Our target was the LpdD-like chaperone-like domain-containing protein from Bacillota.

Target sequence: MYDLTIEKGRIKINLKAILIGKDLCIIISGGDSPHIGSVTLSIPRPSLSDFNKNSATTSILNLLGHKDDEAARYVSHTISSKLNKNVVVTCGIHVDNITVEEINMVMDILKELTNMLLSKLPHKYHQ

Starting antibody Fv: VH: QVQLVQSGAEVKKPGSSVKVSCKASGGTSTNYFISWVRQAPGQGLEYLGEVFLSYGAANYNKKFKGRVTITADKSTSTAYMELSSLRSEDTAVYYCARGPSPDNPDEEDSLYWGQGTMVTVSS VL: DVVMTQSPLSLPVTLGQPASISCRSSQSLLIGDEANFLNWFQQRPGQSPRRLIYKGSNRASGVPDRFSGSGSGTDFTLKISRVEAEDVGVYYCMQDIHFSWTFGQGTKLEIK

In silico complex, binder last:
Amino acid sequence: MYDLTIEKGRIKINLKAILIGKDLCIIISGGDSPHIGSVTLSIPRPSLSDFNKNSATTSILNLLGHKDDEAARYVSHTISSKLNKNVVVTCGIHVDNITVEEINMVMDILKELTNMLLSKLPHKYHQ
Amino acid sequence: QVQLVQSGAEVKKPGSSVKVSCKASGGTSTNYFISWVRQAPGQGLEYLGEVFLSYGAANYNKKFKGRVTITADKSTSTAYMELSSLRSEDTAVYYCARGPSPDNPDEEDSLYWGQGTMVTVSS
Amino acid sequence: DVVMTQSPLSLPVTLGQPASISCRSSQSLLIGDEANFLNWFQQRPGQSPRRLIYKGSNRASGVPDRFSGSGSGTDFTLKISRVEAEDVGVYYCMQDIHFSWTFGQGTKLEIK
């Protein structure tokens, strides 16, 4: 199991990844009172604009009152596209009185966590 | 081509600190880990920790808790390892190693090593 | 903590003959039935380590095909089909299943 954390200011985000055969299950949690806001499934496919490149098809299940879908979509789509894997992401990030600057910070942290995870995974899963 | 160049040899007294640098060149990405490993004379390899160069997030071997600090400067593609409260048993060659980046598929099986930095702790 | 145990610790070999080094992990290094987080390194005298094998059995770029890795879970083997003079050095297994790498004790390969 991969277990990655980035903390900046009061924002602390954890990413856990479990390999299930060739597929990935990812859990993202963070903030002051985390609870599940979104679940995504990304399935890899050739890019519609360039068949020599990978993309993904992403399905999203949102819970009411949560904005975690952008976070979950980014992570699952990016990893599914790069590793050519089915990827499930469960995301629950909640920060009381979050500012616009802090929302951008959350997204920047997720990009870094995604790159950290991709740097640790075996290359044969990219094919 | 990716190259890792480390700072020069150091002679230190017990109780002092040492900071070793590792500069990575020959690539365009900073999305990779730099790991630190040491080897005492006649001994095996021992892992100290790692840092993600792009963000500066670090992970440490618990054995060195509180004595090692690993940092990164992505603008110069340089990682630093600082070991404090030096003891004679810290005498070793210190190596850095660069892992693969997701930004370059050609690096998927790559692990690049620096030349090593001898740190001698003596009275 | 994951403990890595190598055998033998000293390996004298006649030039042109095969060599075999064993590595045992205190925990399974297999994740998802497909990925073994086990590496083999070579350290020639006076040089930095060089990775030979990653993920249990994959040869790193530029490594001659006389080197092969096998095994899964807790038991792994590095084989050299025909030992050459440049193969003298110390060989290490290493686990990277989580953030804290652990190396075996090393196996010193010498030409007798």

Nothing here was measured at the bench: the structures and the effects on binding are all computed predictions.

We begin with HC F52->M, where HC and LC are the antibody's heavy and light chains, each numbered sequentially. This CDR-H2 phenylalanine lay against target N115 and M116. The design scored far below the starting antibody, which remained the parent sequence, meaning the best so far. The methionine could not be placed reliably, so we can only infer that a flexible chain was a poor substitute for a flat ring on this target helix.

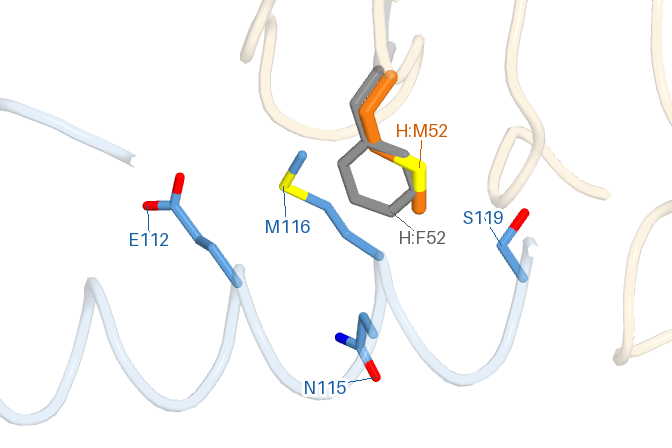
HC F52->M, with the old side chain in gray, the new one in orange, and target E112, N115, M116 and S119 in blue. Throughout, dashed lines are the polar contacts of just the one model drawn; the discussion ignores those that don't recur across predictions.

In the same loop, HC Y55->S replaced a tyrosine that touched target I6 and E112. The modelled interface improved greatly, and this became the parent sequence. Serine kept the contact with E112 and gave up I6. A lost contact hardly explains a gain, but perhaps the bulky ring had crowded this spot.

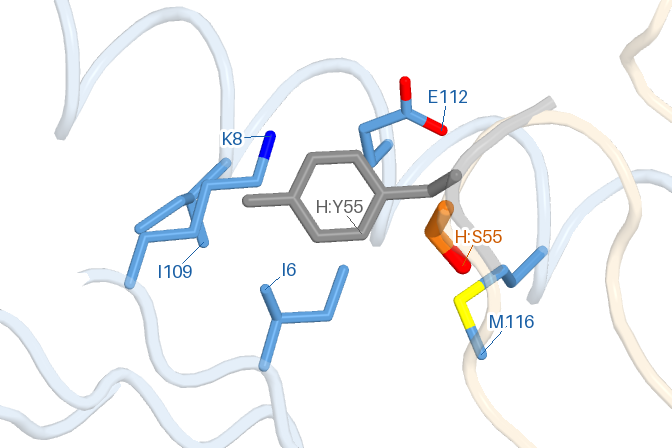
HC Y55->S beside target I6, K8, I109, E112 and M116.

Over in CDR-L1, LC F37->M changed a ring that rested on target P122. The predicted effect was positive, and the mutation was carried forward. Methionine only grazed target K120 and P122, but LC I31 now reached P122 as well. Possibly the more pliable side chain let its neighbors settle around the proline.

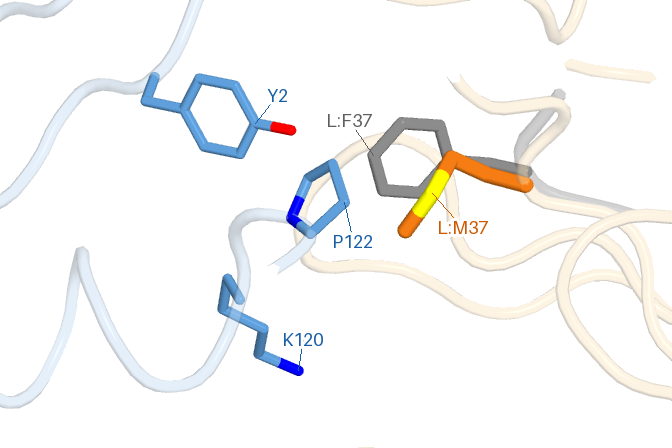
LC F37->M with target Y2, K120 and P122.

The next design paired LC G32->F in CDR-L1 with LC H98->E in CDR-L3. The glycine had skimmed target L19, G21 and K22; the histidine had touched target M1 and Y2 and hydrogen-bonded to the M1 backbone. The pair scored above the parent sequence, and both were kept. Phenylalanine nestled among target L19, K22, L24, L83, K85, L121 and P122. Glutamate preserved the histidine's contacts and made a backbone hydrogen bond to Y2, while LC I97 lost its own. LC D33 also closed in on target G21 and K22, and LC M37 on P122. Filling a largely hydrophobic patch is a plausible explanation, though this design alone could not divide the credit.

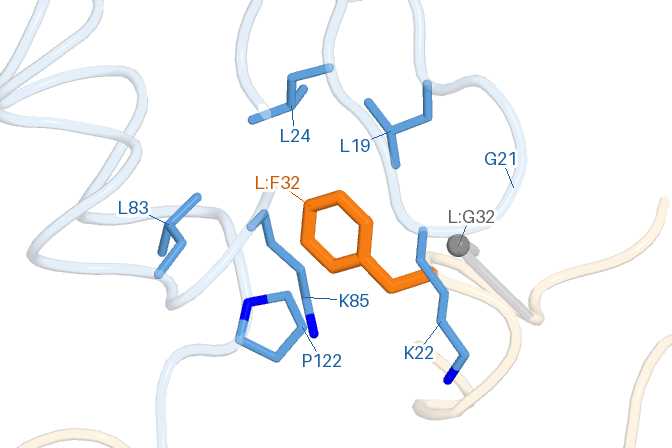
LC G32->F among target L19, G21, K22, L24, L83, K85 and P122.

HC F33->Q took us to CDR-H1, where the phenylalanine leaned on target M116 and K120. The modelled interface deteriorated sharply, and the mutation was dropped. Glutamine made only glancing contact with target S119 and K120. HC F52 and HC P102 both lost target N115, and HC E108 lost its hydrogen bond to the backbone of target H123. The ring probably both covered the nonpolar parts of M116 and K120 and helped seat the surrounding loops.

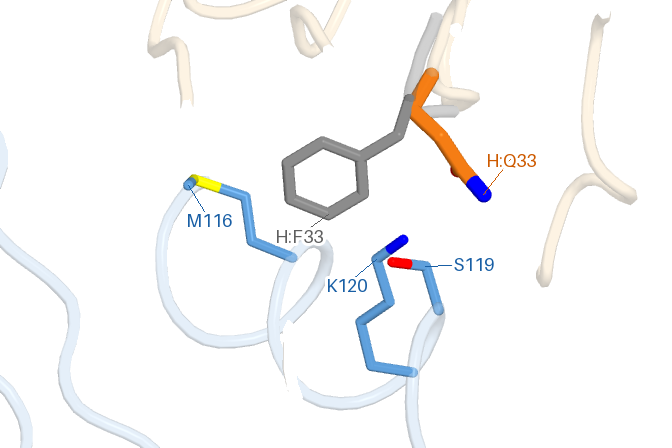
HC F33->Q facing target M116, S119 and K120.

Then LC E98->G removed the glutamate that touched target M1 and Y2 and hydrogen-bonded to both. This was predicted to be neutral, so the parent sequence stood. Glycine retained only the backbone bond to Y2, and LC F99 lost contact with target L117. The glutamate side chain therefore seemed dispensable, which points indirectly to LC F32 as the main source of the pair's earlier gain.

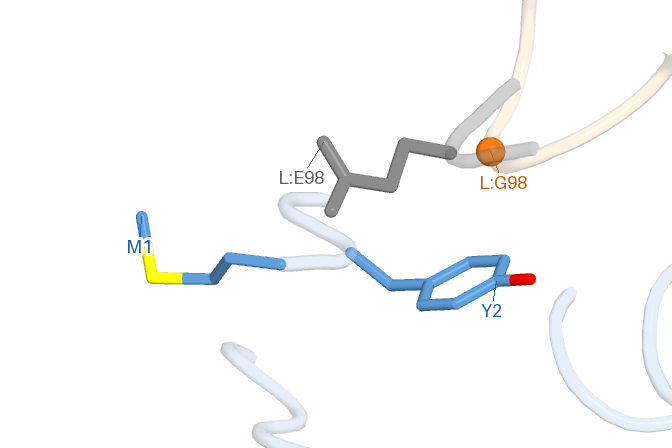
LC E98->G next to target M1 and Y2.

With HC F52->W, we returned to the ring lying on target N115 and M116. The design scored about level with the parent sequence and was not adopted. Tryptophan held both contacts, reached target S119 and hydrogen-bonded to target E112, while HC N31 lost N115. Apparently either aromatic ring could cover this helix, and the extra contacts brought no net predicted benefit.

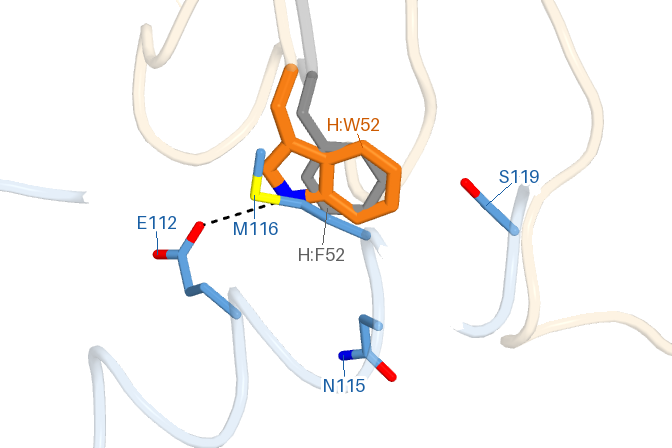
HC F52->W against target E112, N115, M116 and S119.

Next, LC I31->V and LC I97->V were made together. The first isoleucine, in CDR-L1, contacted target L19 and P122; the second, in CDR-L3, just brushed target Y2. The modelled interface neither improved nor deteriorated, and both isoleucines stayed. The valines reproduced those contacts, suggesting that the extra carbon mattered little at either site.

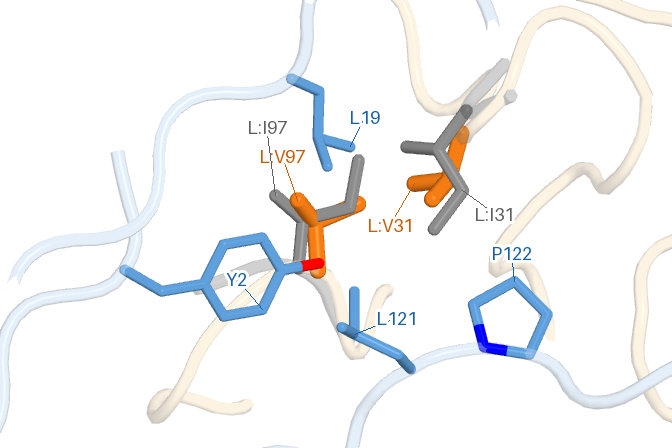
LC I31->V and LC I97->V with target Y2, L19, L121 and P122.

Another design combined HC N31->H in CDR-H1 with LC D33->S in CDR-L1. The asparagine had met target N115, and the aspartate target G21 and K22. Together they were predicted to be neutral, and neither was retained. Histidine still met N115, while serine kept only K22. These looked like tolerant positions where other polar residues could serve.

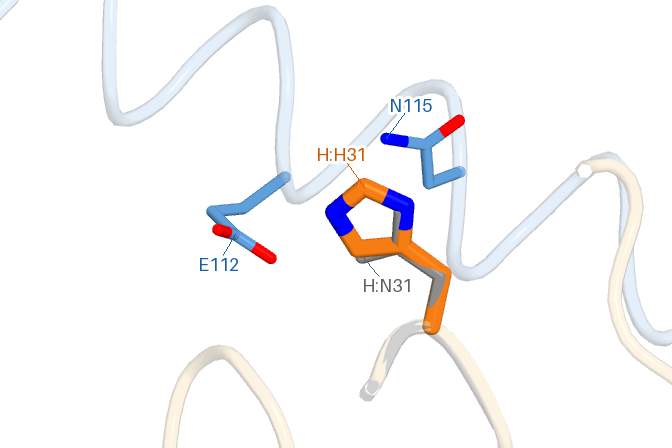
HC N31->H near target E112 and N115.

HC F33->L came with LC I97->E. The phenylalanine had covered target M116 and K120, whereas the isoleucine had scarcely reached target Y2. The predicted effect was strongly negative, leaving the parent sequence in place. Leucine held K120 but lost M116, and glutamate remained at the fringe of Y2. HC F52 lost target N115, and both the HC S54 hydrogen bond and the HC S55 contact with target E112 disappeared. Given the glutamine result, loss of the ring is the likelier cause, but a cost from the new charge cannot be excluded.

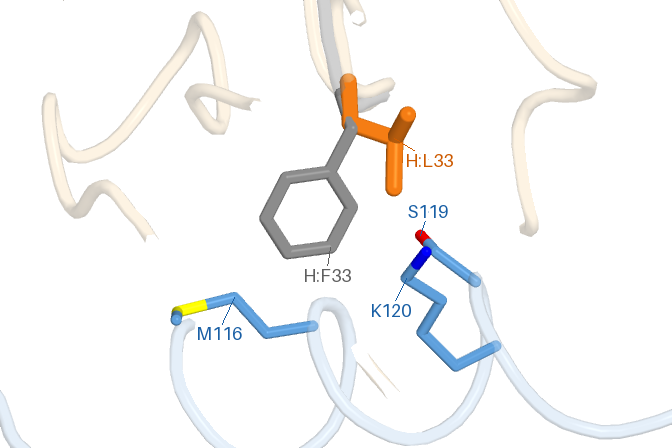
HC F33->L beside target M116, S119 and K120.

LC E34->R reversed the charge of a CDR-L1 residue that formed a salt bridge with target K85. The predicted effect was negligible, and glutamate stayed. Arginine gave up the bridge and sat near the similarly charged target K22, so the contacts do not explain the outcome. Perhaps water screened these charges.

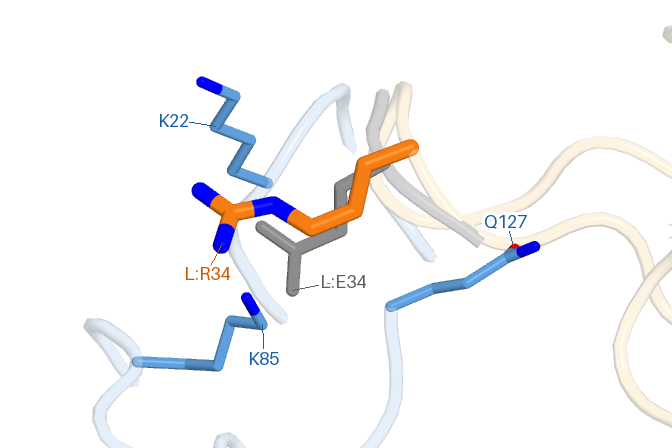
LC E34->R with target K22, K85 and Q127.

LC I31->V was then made alone, shortening the side chain that touched target L19 and P122. It scored on a par with the parent sequence, which was kept. Valine reached both residues, so either branched hydrophobic side chain appeared sufficient.

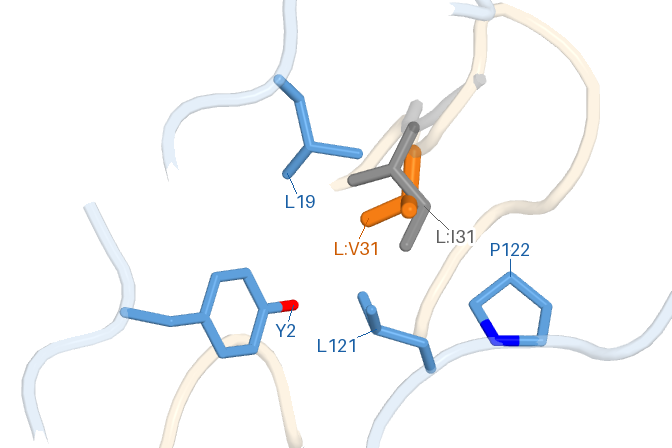
LC I31->V among target Y2, L19, L121 and P122.

Nearby, LC D33->T replaced the aspartate lying along target G21 and K22. The mutation was predicted to be neutral and was not carried forward. Threonine maintained both contacts. As with serine, this suggested that a negative charge was unnecessary here, even beside a lysine.

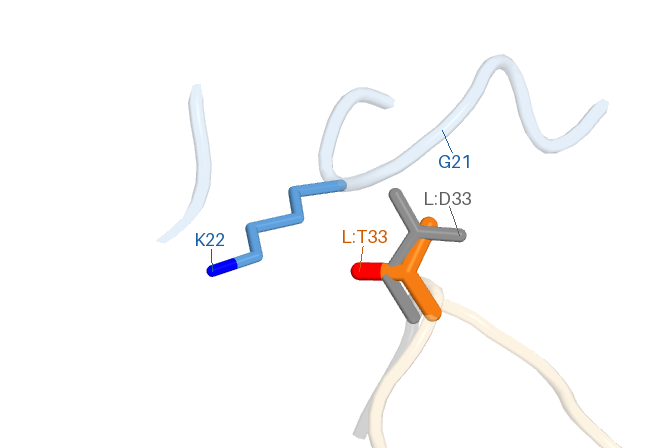
LC D33->T alongside target G21 and K22.

HC F52->L exchanged the phenylalanine on target N115 and M116 for a branched aliphatic residue. This was predicted to be strongly deleterious, and the parent sequence was unchanged. Leucine touched only M116. With methionine also faring poorly and tryptophan tolerated, the position seemed to need a broad aromatic face, beyond mere hydrophobicity.

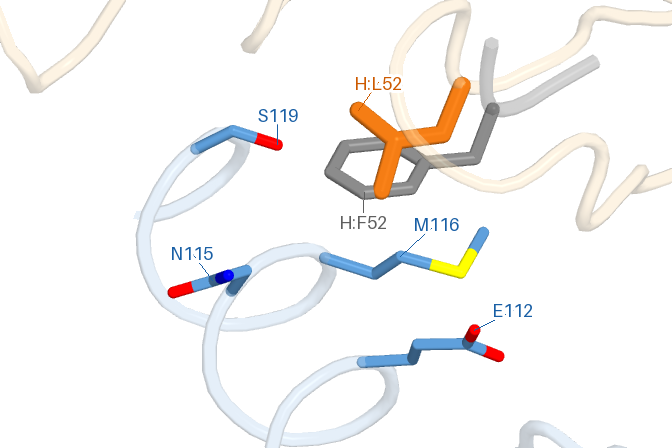
HC F52->L facing target E112, N115, M116 and S119.

The best design overall was therefore the fourth, carrying HC Y55->S, LC F37->M, LC G32->F and LC H98->E. It scored far above the starting antibody, and its interface was modelled with confidence.

Final sequence: VH: QVQLVQSGAEVKKPGSSVKVSCKASGGTSTNYFISWVRQAPGQGLEYLGEVFLSSGAANYNKKFKGRVTITADKSTSTAYMELSSLRSEDTAVYYCARGPSPDNPDEEDSLYWGQGTMVTVSS VL: DVVMTQSPLSLPVTLGQPASISCRSSQSLLIFDEANMLNWFQQRPGQSPRRLIYKGSNRASGVPDRFSGSGSGTDFTLKISRVEAEDVGVYYCMQDIEFSWTFGQGTKLEIK

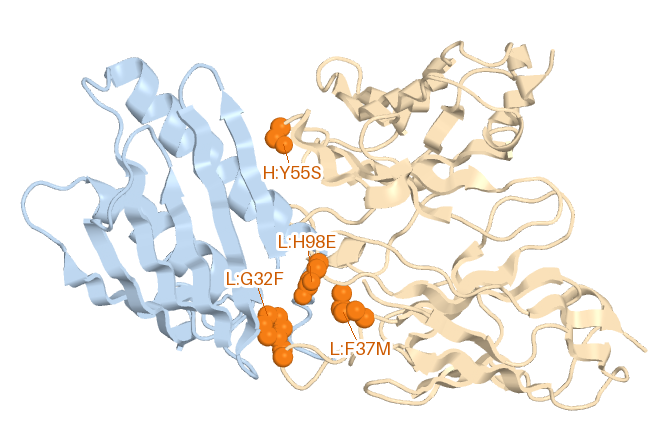
The whole final complex, with the target in pale blue, the antibody in pale orange and the side chains that differ from the start as orange spheres.

So what did this target want from a binder? Along the target helix from E112 to K120, the predictions favored aromatic residues: phenylalanine at HC 33, and phenylalanine or tryptophan at HC 52. They preferred a small serine at HC 55, and the best design also retained a salt bridge from HC E50 to target K120, which was never varied. Around target L19, L24, L83 and P122, they favored phenylalanine at LC 32, though it was only introduced as part of a pair, supported by methionine at LC 37 and isoleucine or valine at LC 31.

The predictions were largely indifferent to the substitutions tried at HC 31, LC 33 and LC 34, and to removing the glutamate side chain at LC 98. What they argued against was tyrosine at HC 55, phenylalanine at LC 37, and giving up the aromatic ring at HC 33 or HC 52.